# Substitutions in a minibinder directed against the nucleoside-triphosphatase THEP1

The target was THEP1 from Picrophilus torridus: MVKVGITGPVGSIKAEALAKIMEMLANEGKIIEGFLVSEKVEHNKLISYSVMDILSKKKAEFARQDIVSRVKIDKLGVDTRLLEDIVIPSLERAKSEADVIIIDELGKIENTTKNIKNIIEDVLKLDKTIIVTLHKKSRNPVLQEFRSLESVRVFDITPINKNILPFKILKVINGEEESI

The starting design was a 70-residue minibinder: EREERERRERRLALFAEGLRELEEEARQGPHHHFAPYLSADIALMRVQLSKLPPGHPLRQAFERFERRRQ

In silico complex, binder last:
Amino acid sequence: MVKVGITGPVGSIKAEALAKIMEMLANEGKIIEGFLVSEKVEHNKLISYSVMDILSKKKAEFARQDIVSRVKIDKLGVDTRLLEDIVIPSLERAKSEADVIIIDELGKIENTTKNIKNIIEDVLKLDKTIIVTLHKKSRNPVLQEFRSLESVRVFDITPINKNILPFKILKVINGEEESI
Amino acid sequence: EREERERRERRLALFAEGLRELEEEARQGPHHHFAPYLSADIALMRVQLSKLPPGHPLRQAFERFERRRQ
């Protein structure tokens, strides 16, 4: 099964591309599970991160400046229980039931707790279709291992290719890719 | 067989929960961190819930949600 990485400099462009891929896979009758992370920005300042379970739509705002925690992402304190309560069930269910597993985003959350790191590593080893969004420059060992897998294809979404690349990625997922 | 039916029932329960979340968001207005994914969510539910009998409560609830959106 192919594993796809999607990189991009802008969250909304990358999110729109991922959403289009998910919509097309859903229309093909695929069960899509996993989680999505979104950021909230006000006046050009990062305010928070939220996570959503794709299937149940359960959400949590898990990172904010006012959260007191030893665990931080982009200087925001992380409520690791809120994060685990969404990520762990979403991925445990996906391991057994999903046709396609979405991990949005690798590069920040996988080292927040041992449980999250472990389940992400377990999922990335599955012989299943997995789509991962990647932080642009992380030197994280989990990301390095993912990029080294032979079945992994990484695509860079840009404003220029954003309307075409989702269709190419779908072809790769379905085994219909032509040599580029 | 029984395990597969139980997994399917659990998945339907999650879709029901998801639909309630989408309905609540529509009522209360936007906290749209995840707005780009709405079309994907609807596509997934449409395909999977159309497999249920036309009279199934969850299928009917989803069809009502779709009509209100349009």
């Amino acid at each position: 099964m192919v594993k796809v990485g999607i990189t991009g400099p802008v969250g909304s462009i990358k999110a729109e591309a991922l959403a289009k891929i998910m919509e097309m896979l859903a229309n093909e009758g695929k069960i899509i599970e996993g989680f999505l992370v979104s950021e909230k920005v006000e006046h050009n300042k990062l305010i928070s991160y939220s996570v959503m379970d794709i299937l149940s739509k359960k959400k949590a705002e898990f990172a904010r400046q006012d959260i007191v925690s030893r665990v931080k992402i982009d200087k925001l304190g992380v409520d690791t229980r809120l994060l685990e309560d969404i990520v762990i069930p979403s991925l445990e269910r996906a391991k057994s039931e999903a046709d396609v597993i979405i991990i949005d985003e690798l590069g920040k959350i996988e080292n927040t707790t041992k449980n999250i790191k472990n389940i992400i590593e377990d999922v990335l080893k599955l012989d299943k279709t997995i789509i991962v969004t990647l932080h642009k420059k992380s030197r994280n060992p989990v990301l390095q291992e993912f990029r080294s897998l032979e079945s992994v294809r990484v695509f860079d979404i840009t404003p220029i290719n954003k309307n075409i690349l989702p269709f190419k990625i779908l072809k790769v997922i379905n085994g219909e890719e032509e040599s580029i | 067989e029984r395990e597969e039916r139980e997994r399917r029932e659990r998945r339907l329960a999650l879709f029901a929960e998801g639909l309630r979340e989408l309905e609540e968001e529509a009522r209360q207005g936007p906290h749209h961190h995840f707005a780009p994914y709405l079309s994907a969510d609807i596509a997934l539910m449409r395909v999977q819930l159309s497999k249920l009998p036309p009279g199934h409560p969850l299928r009917q609830a989803f069809e009502r949600f779709e009509r209100r959106r349009q």

The binder met the target with two helices and their connecting loop. Its first helix ran past target Ile31, Leu55 to Lys59, Arg93 and Glu97. The loop lay against the target strands carrying Leu36 to Ser38 and Ser50 to Met52, and the second helix followed the target helix spanning Ala15 to Asn27.

All structures and outcomes were computed, and none was confirmed by experiment. Each variant was built on and compared with the baseline, the best design up to that point.

## 1. His33→Met + Phe34→Gln + Ala40→Arg

In the starting binder, the His33 backbone hydrogen-bonded to target Ser38, Phe34 lay across the strands, and Ala40 touched target Met22 and Glu23. Bearing these substitutions, the binder was predicted to bind far less strongly. It could not be placed reliably on the target, so no particular contact could be blamed.

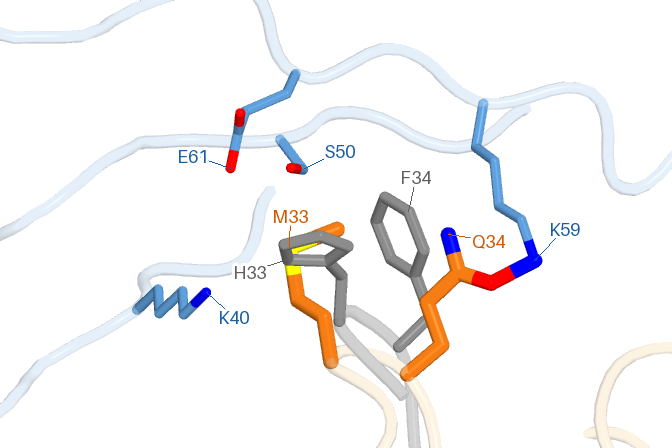
Phe34→Gln and His33→Met near target Lys40, Ser50, Lys59 and Glu61, with the old binder laid onto the new pose, old side chains in gray, new ones in orange and target residues in blue. In every panel, a dashed line is a polar contact in that particular model; a bond that most other predictions lack is treated as absent in the text.

## 2. Phe34→His

The binder's Phe34 contacted target Leu36, Val37, Ser38, Ser50, Val51, Met52 and Lys59. When histidine was introduced, the modelled interaction weakened. His34 retained only Met52, which suggested that a smaller, more polar ring filled this largely nonpolar patch poorly.

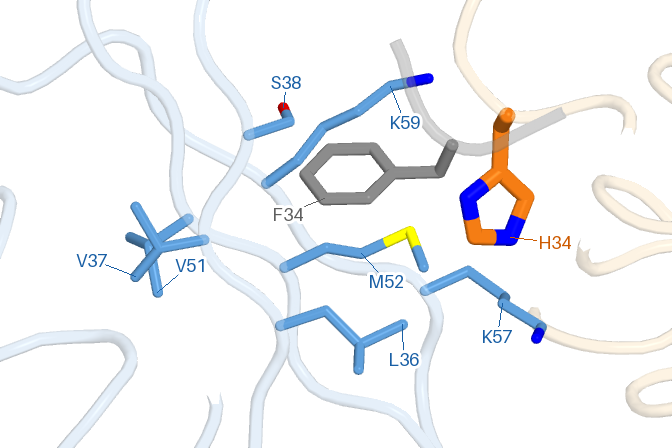
Phe34→His among target Leu36, Val37, Ser38, Val51 and Met52.

## 3. Arg7→Lys + Tyr37→Met + Leu44→Asn

Binder Arg7 touched target Glu97, Leu44 touched Ala26, and Tyr37 sat among target Ala15, Leu18, Ala19, Met22 and Leu36. The variant's predicted affinity decreased sharply. Lys7 and Met37 kept the same partners, whereas Asn44 only grazed the target. Losing the aromatic ring at 37, the hydrophobic side chain at 44, or both may have been responsible.

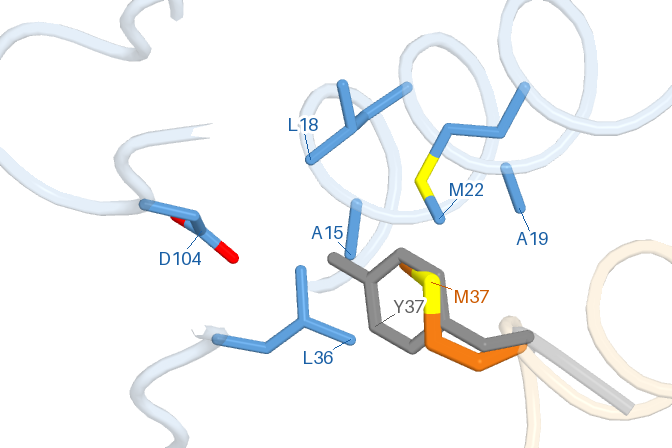
Tyr37→Met beside target Ala15, Leu18, Ala19, Met22 and Leu36.

## 4. Leu14→Glu + Leu22→Glu + Phe34→His

Binder Leu14 rested against target Leu55 and Arg93, Leu22 had no consistent partner, and Phe34 covered the strands. With these substitutions, the binder was expected to bind less strongly. Its pose shifted, Glu14 kept only Leu55, and His34 made no lasting contact. Because Phe34→His had been unfavorable alone, it probably contributed here.

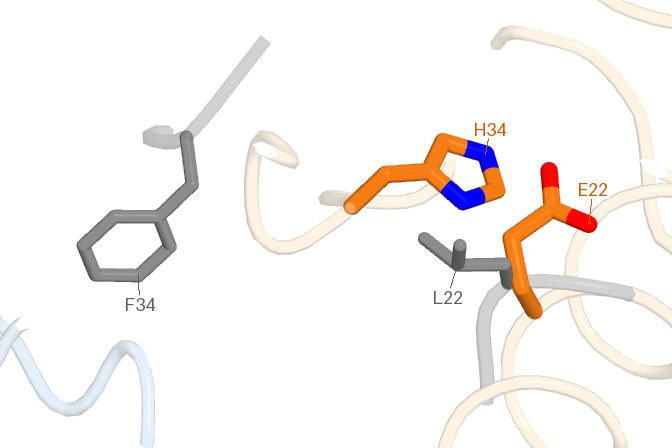
Phe34→His and Leu22→Glu, with the old binder laid onto the new pose and no target residue close enough to draw.

## 5. Phe15→Tyr + Ser39→Asp + Leu44→Phe

Binder Phe15 touched target Leu55, Ser39 brushed Glu23, and Leu44 met Ala26. When these substitutions were applied, computed binding strengthened, and the variant became the baseline. Tyr15 and Asp39 kept their predecessors' partners, while Phe44 reached target Ile31 and Leu55 as well as Ala26. Binder Arg11 exchanged target Ile31 for salt bridges with Glu33 and Glu97. Wider hydrophobic coverage by Phe44 was a plausible cause, although it was not tested alone.

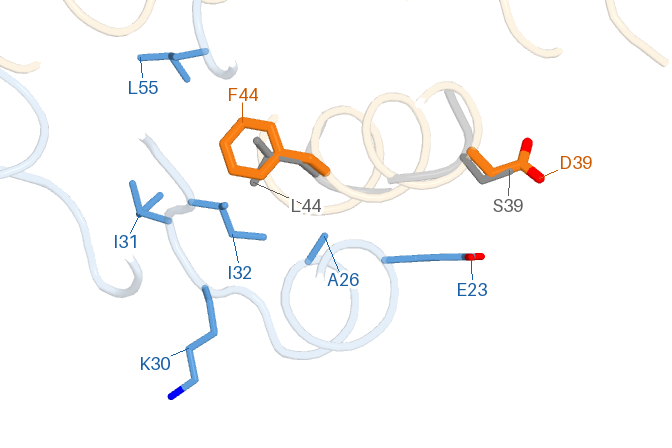
Leu44→Phe and Ser39→Asp with target Glu23, Ala26, Ile31 and Leu55.

## 6. Leu14→Met + Tyr15→Leu + Ala40→Asp

Binder Leu14 and Tyr15 shared target Leu55, and Ala40 faced target Met22 and Glu23. This variant's modelled affinity fell steeply. Met14 and Leu15 still reached Leu55, but the binder moved, bringing Asp40 against target Ala19 and breaking the Arg11 salt bridges. A carboxylate may have been poorly tolerated between a methionine and a glutamate, though the other substitutions could have contributed.

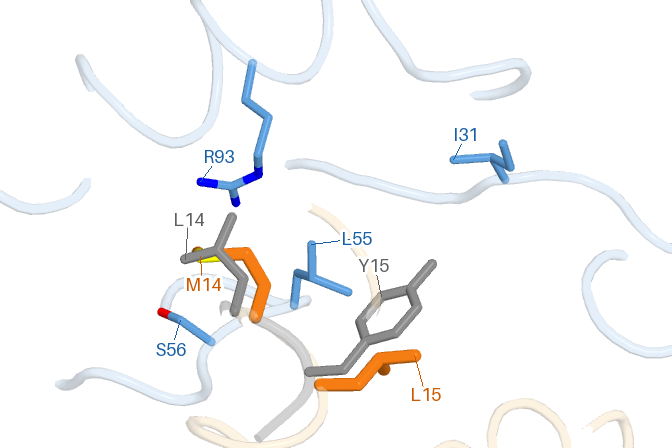
Leu14→Met and Tyr15→Leu near target Ile31, Leu55, Ser56 and Arg93.

## 7. Arg11→Met + Leu14→Trp + Tyr15→Leu

Binder Arg11 paired with target Glu33 and Glu97, while Leu14 and Tyr15 leaned on target Leu55. Carrying these substitutions, the binder was predicted to bind less tightly. Met11 contacted target Ile31 and Leu55, Trp14 spanned Leu55, Ser56 and Arg93, and Leu15 had no stable partner. The new nonpolar contacts apparently did not repay what was lost, but the cost could not be assigned to one position.

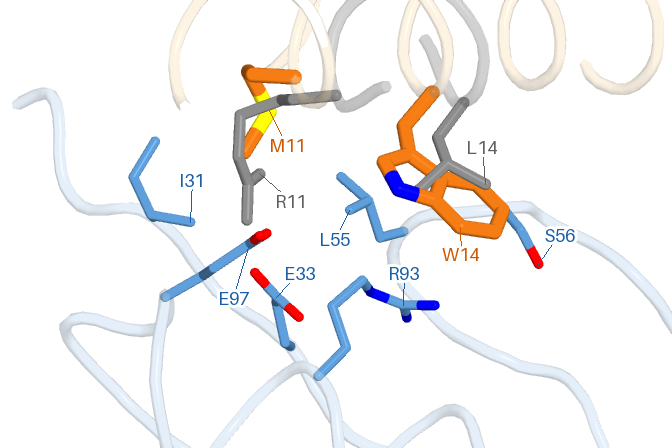
Arg11→Met and Leu14→Trp with target Ile31, Glu33, Leu55, Arg93 and Glu97.

## 8. Glu25→Met

Binder Glu25 formed a salt bridge with target Lys59. When methionine took its place, the predicted interaction strengthened slightly, and the substitution was carried forward. Met25 lay against target Lys57, and binder His32 now touched Lys59. Nonpolar contact with the hydrocarbon portion of a lysine may have been worth a little more than the ion pair.

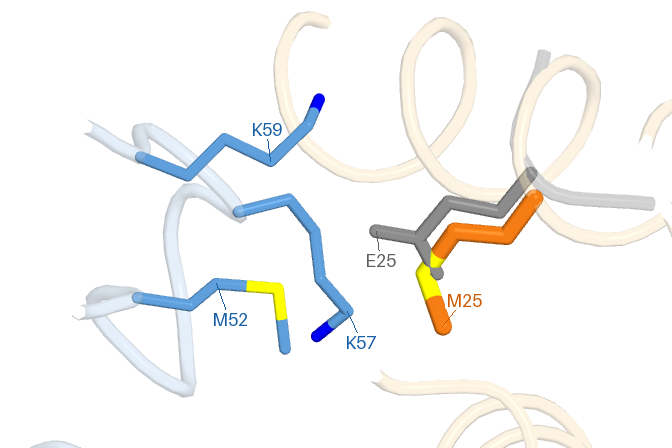
Glu25→Met beside target Met52, Lys57 and Lys59.

## 9. Phe34→His + Tyr37→Leu + Ala40→Met

Binder Phe34, Tyr37 and Ala40 together covered the target from its strands to the helix around Met22. The variant's computed affinity decreased greatly. In an altered pose, His34 hydrogen-bonded to target Lys59, Leu37 scarcely reached the surface, and Met40 met target Glu16 and Ala19. Replacing both large aromatic residues probably loosened the interface, and added bulk at 40 may have compounded this.

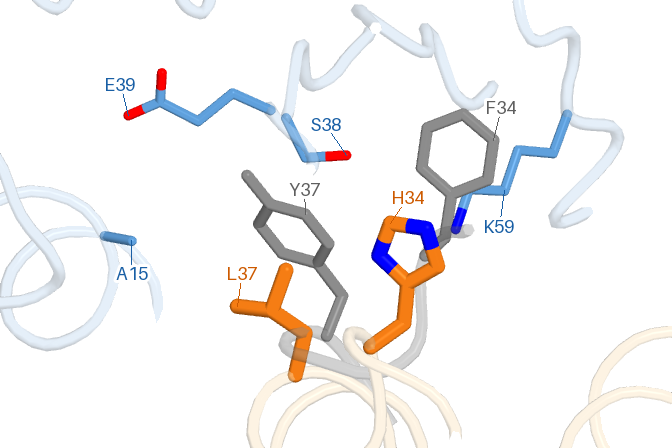
Phe34→His and Tyr37→Leu near target Ala15, Ser38, Glu39 and Lys59, with the old binder laid onto the new pose.

## 10. Val47→His

Binder Val47 rested on target Asn27 at the end of a helix. Bearing Val47→His, the binder was expected to bind less strongly. His47 contacted target Gly29 instead, and binder Gln48 lost its hydrogen bond to that residue's backbone. The larger ring may have fitted the helix end less well than compact valine.

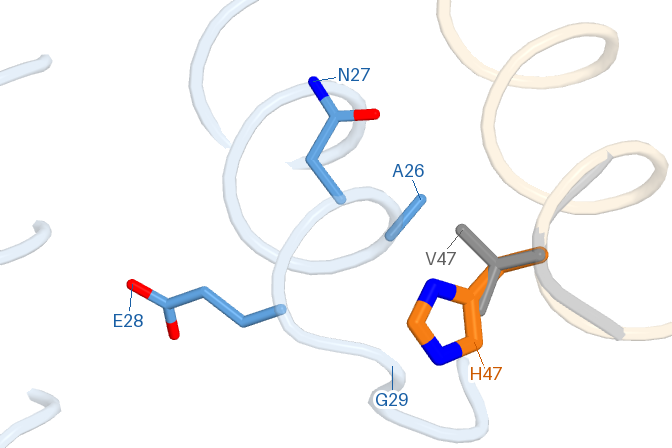
Val47→His beside target Ala26, Asn27, Glu28 and Gly29.

## 11. His31→Lys + His33→Ala + Met45→Leu

Binder His31 and Met45 had no persistent target contacts, while His33 touched target Lys40 and bonded to Ser38 through its backbone. When these substitutions were applied, modelled binding strengthened slightly, giving a new baseline. Ala33 preserved the backbone bond without reaching Lys40, and Lys31 and Leu45 gained no regular partners. The contacts did not explain the improvement.

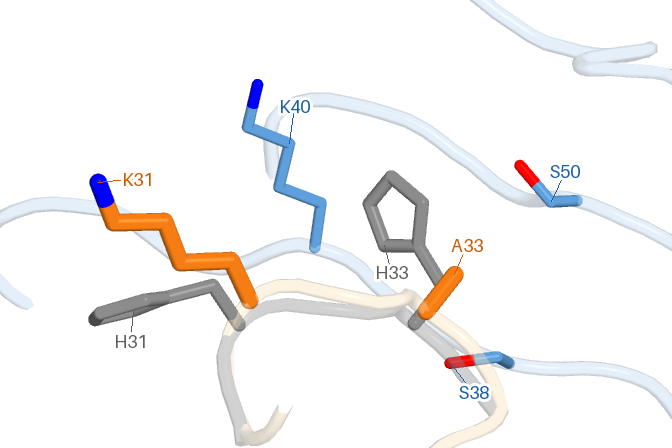
His33→Ala and His31→Lys with target Ser38, Lys40 and Ser50.

## 12. Ala33→Tyr + Phe34→Trp + Phe44→Met

Binder Ala33 bonded to target Ser38, Phe34 covered the strands, and Phe44 bridged target Ala26, Ile31 and Leu55. The variant's predicted affinity decreased. Tyr33 and Trp34 kept the existing contacts and added target Lys40 and Lys59, respectively. Met44 kept Ala26 but traded its other partners for target Ile32 and Ile54. The missing ring at 44 or a poorer fit of tryptophan could each have accounted for the decline.

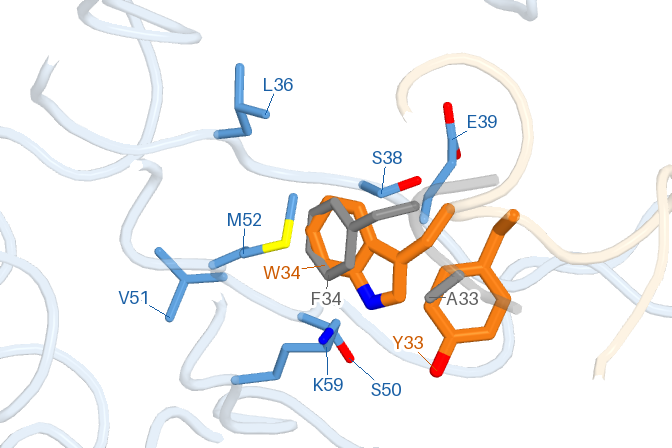
Phe34→Trp and Ala33→Tyr against target Leu36, Ser38, Ser50, Met52 and Lys59.

## 13. Arg11→Tyr + Tyr15→Leu + Glu17→His

Binder Arg11 formed salt bridges with target Glu33 and Glu97, Tyr15 touched Leu55, and Glu17 skimmed Ser56. With these substitutions, the binder was predicted to bind about as strongly, and the baseline was retained. Tyr11 lay on target Ile31 and Leu55, Leu15 made only marginal contact, and His17 hydrogen-bonded to the Ser56 backbone. These gains may have offset the loss of the salt bridges and of binder Gln48's hydrogen bond.

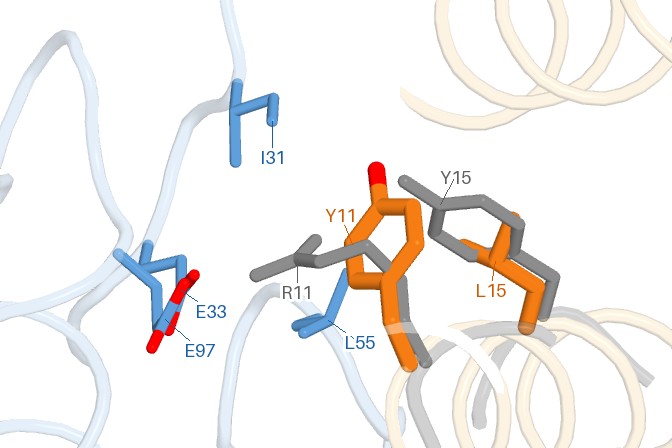
Arg11→Tyr and Tyr15→Leu near target Ile31, Glu33, Leu55 and Glu97.

## 14. Leu14→Glu + Ala33→Gln + Gln48→Trp

Binder Leu14 contacted target Leu55, Ser56 and Arg93, while Ala33 and Gln48 hydrogen-bonded to target Ser38 and Gly29, respectively. When all were replaced, the computed interaction weakened. Glu14 gained a salt bridge with Arg93, Gln33 added hydrogen bonds, and Trp48 met target Ile31, but binder Tyr15 lost Leu55. A charge beside this hydrophobic target residue may have been costly, although the effect of Trp48 could not be separated.

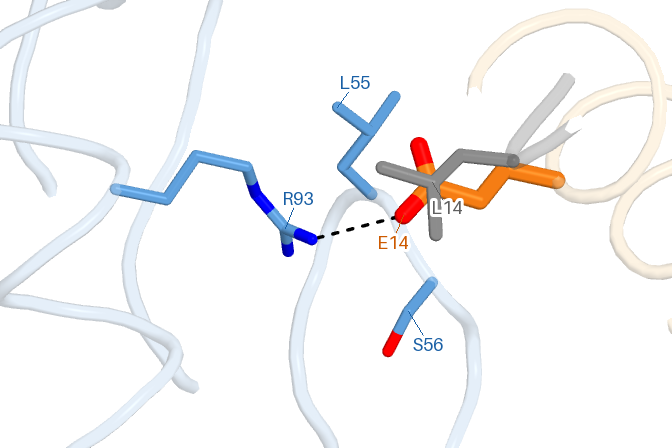
Leu14→Glu beside target Leu55, Ser56 and Arg93.

## 15. Arg7→Glu + Ala33→Arg + Asp41→Ser

Binder Arg7 touched target Glu97, Ala33 bonded to Ser38, and Asp41 formed a salt bridge with target Lys57. The variant's predicted affinity was roughly maintained, and the baseline stood. Arg33 added hydrogen bonds to target Ser38, Ser48 and Ser50 and a salt bridge with Glu61. However, Glu7 lay near the like charge of Glu97, and Ser41 held Lys57 only by a hydrogen bond, so gains and losses may have cancelled.

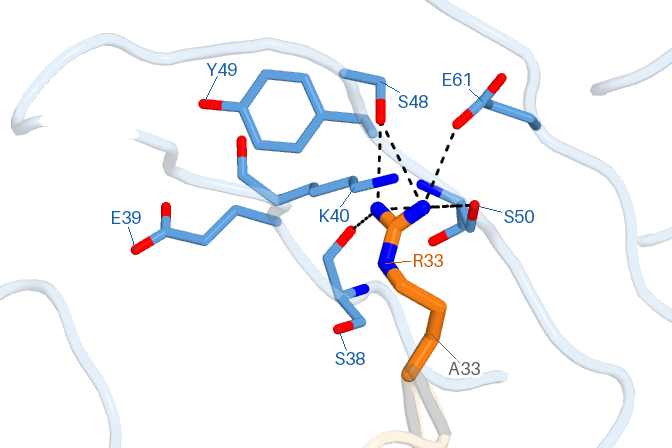
Ala33→Arg with target Ser38, Lys40, Ser48, Ser50 and Glu61.

## The final design and the target's preferences

Variant 11 was the best design, with predicted binding far stronger than that of the start. It combined Phe15→Tyr + Glu25→Met + His31→Lys + His33→Ala + Ser39→Asp + Leu44→Phe + Met45→Leu.

Its sequence was: EREERERRERRLALYAEGLRELEEMARQGPKHAFAPYLDADIAFLRVQLSKLPPGHPLRQAFERFERRRQ

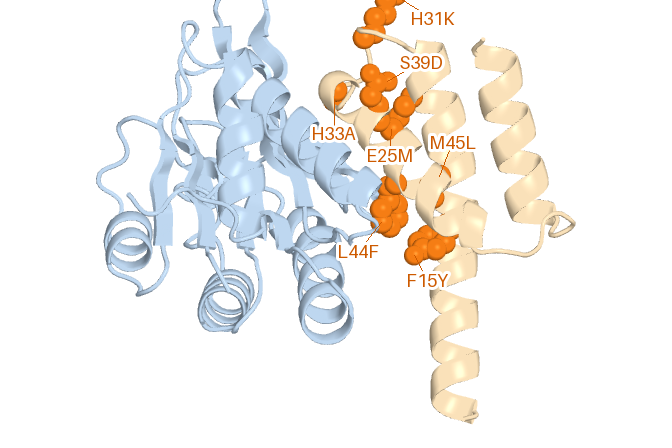
The final complex, with the target in pale blue, the binder in pale orange and side chains that differ from the start as orange spheres.

The predictions favored an interface carried by aromatic binder residues: Phe34 on the target strands, Tyr37 between target Leu36 and the neighboring helix, and Phe44 across target Ala26, Ile31 and Leu55. Of these, only Phe34 was supported by a single substitution. Compact side chains were preferred at binder 47 and probably at 40, and methionine was slightly preferred to glutamate at 25. The best design also kept Leu14 and Tyr15 against target Leu55.

Binder position 33 bonded through its backbone with varied side chains, and the salt bridges from positions 11 and 41 appeared replaceable when other contacts were gained. The predictions argued against histidine at 34 or 47 and, less directly, against negative charge at 14, charge or bulk at 40, and removal of the rings at 37 and 44. Overall, they favored preserving close nonpolar fit over adding polar contacts.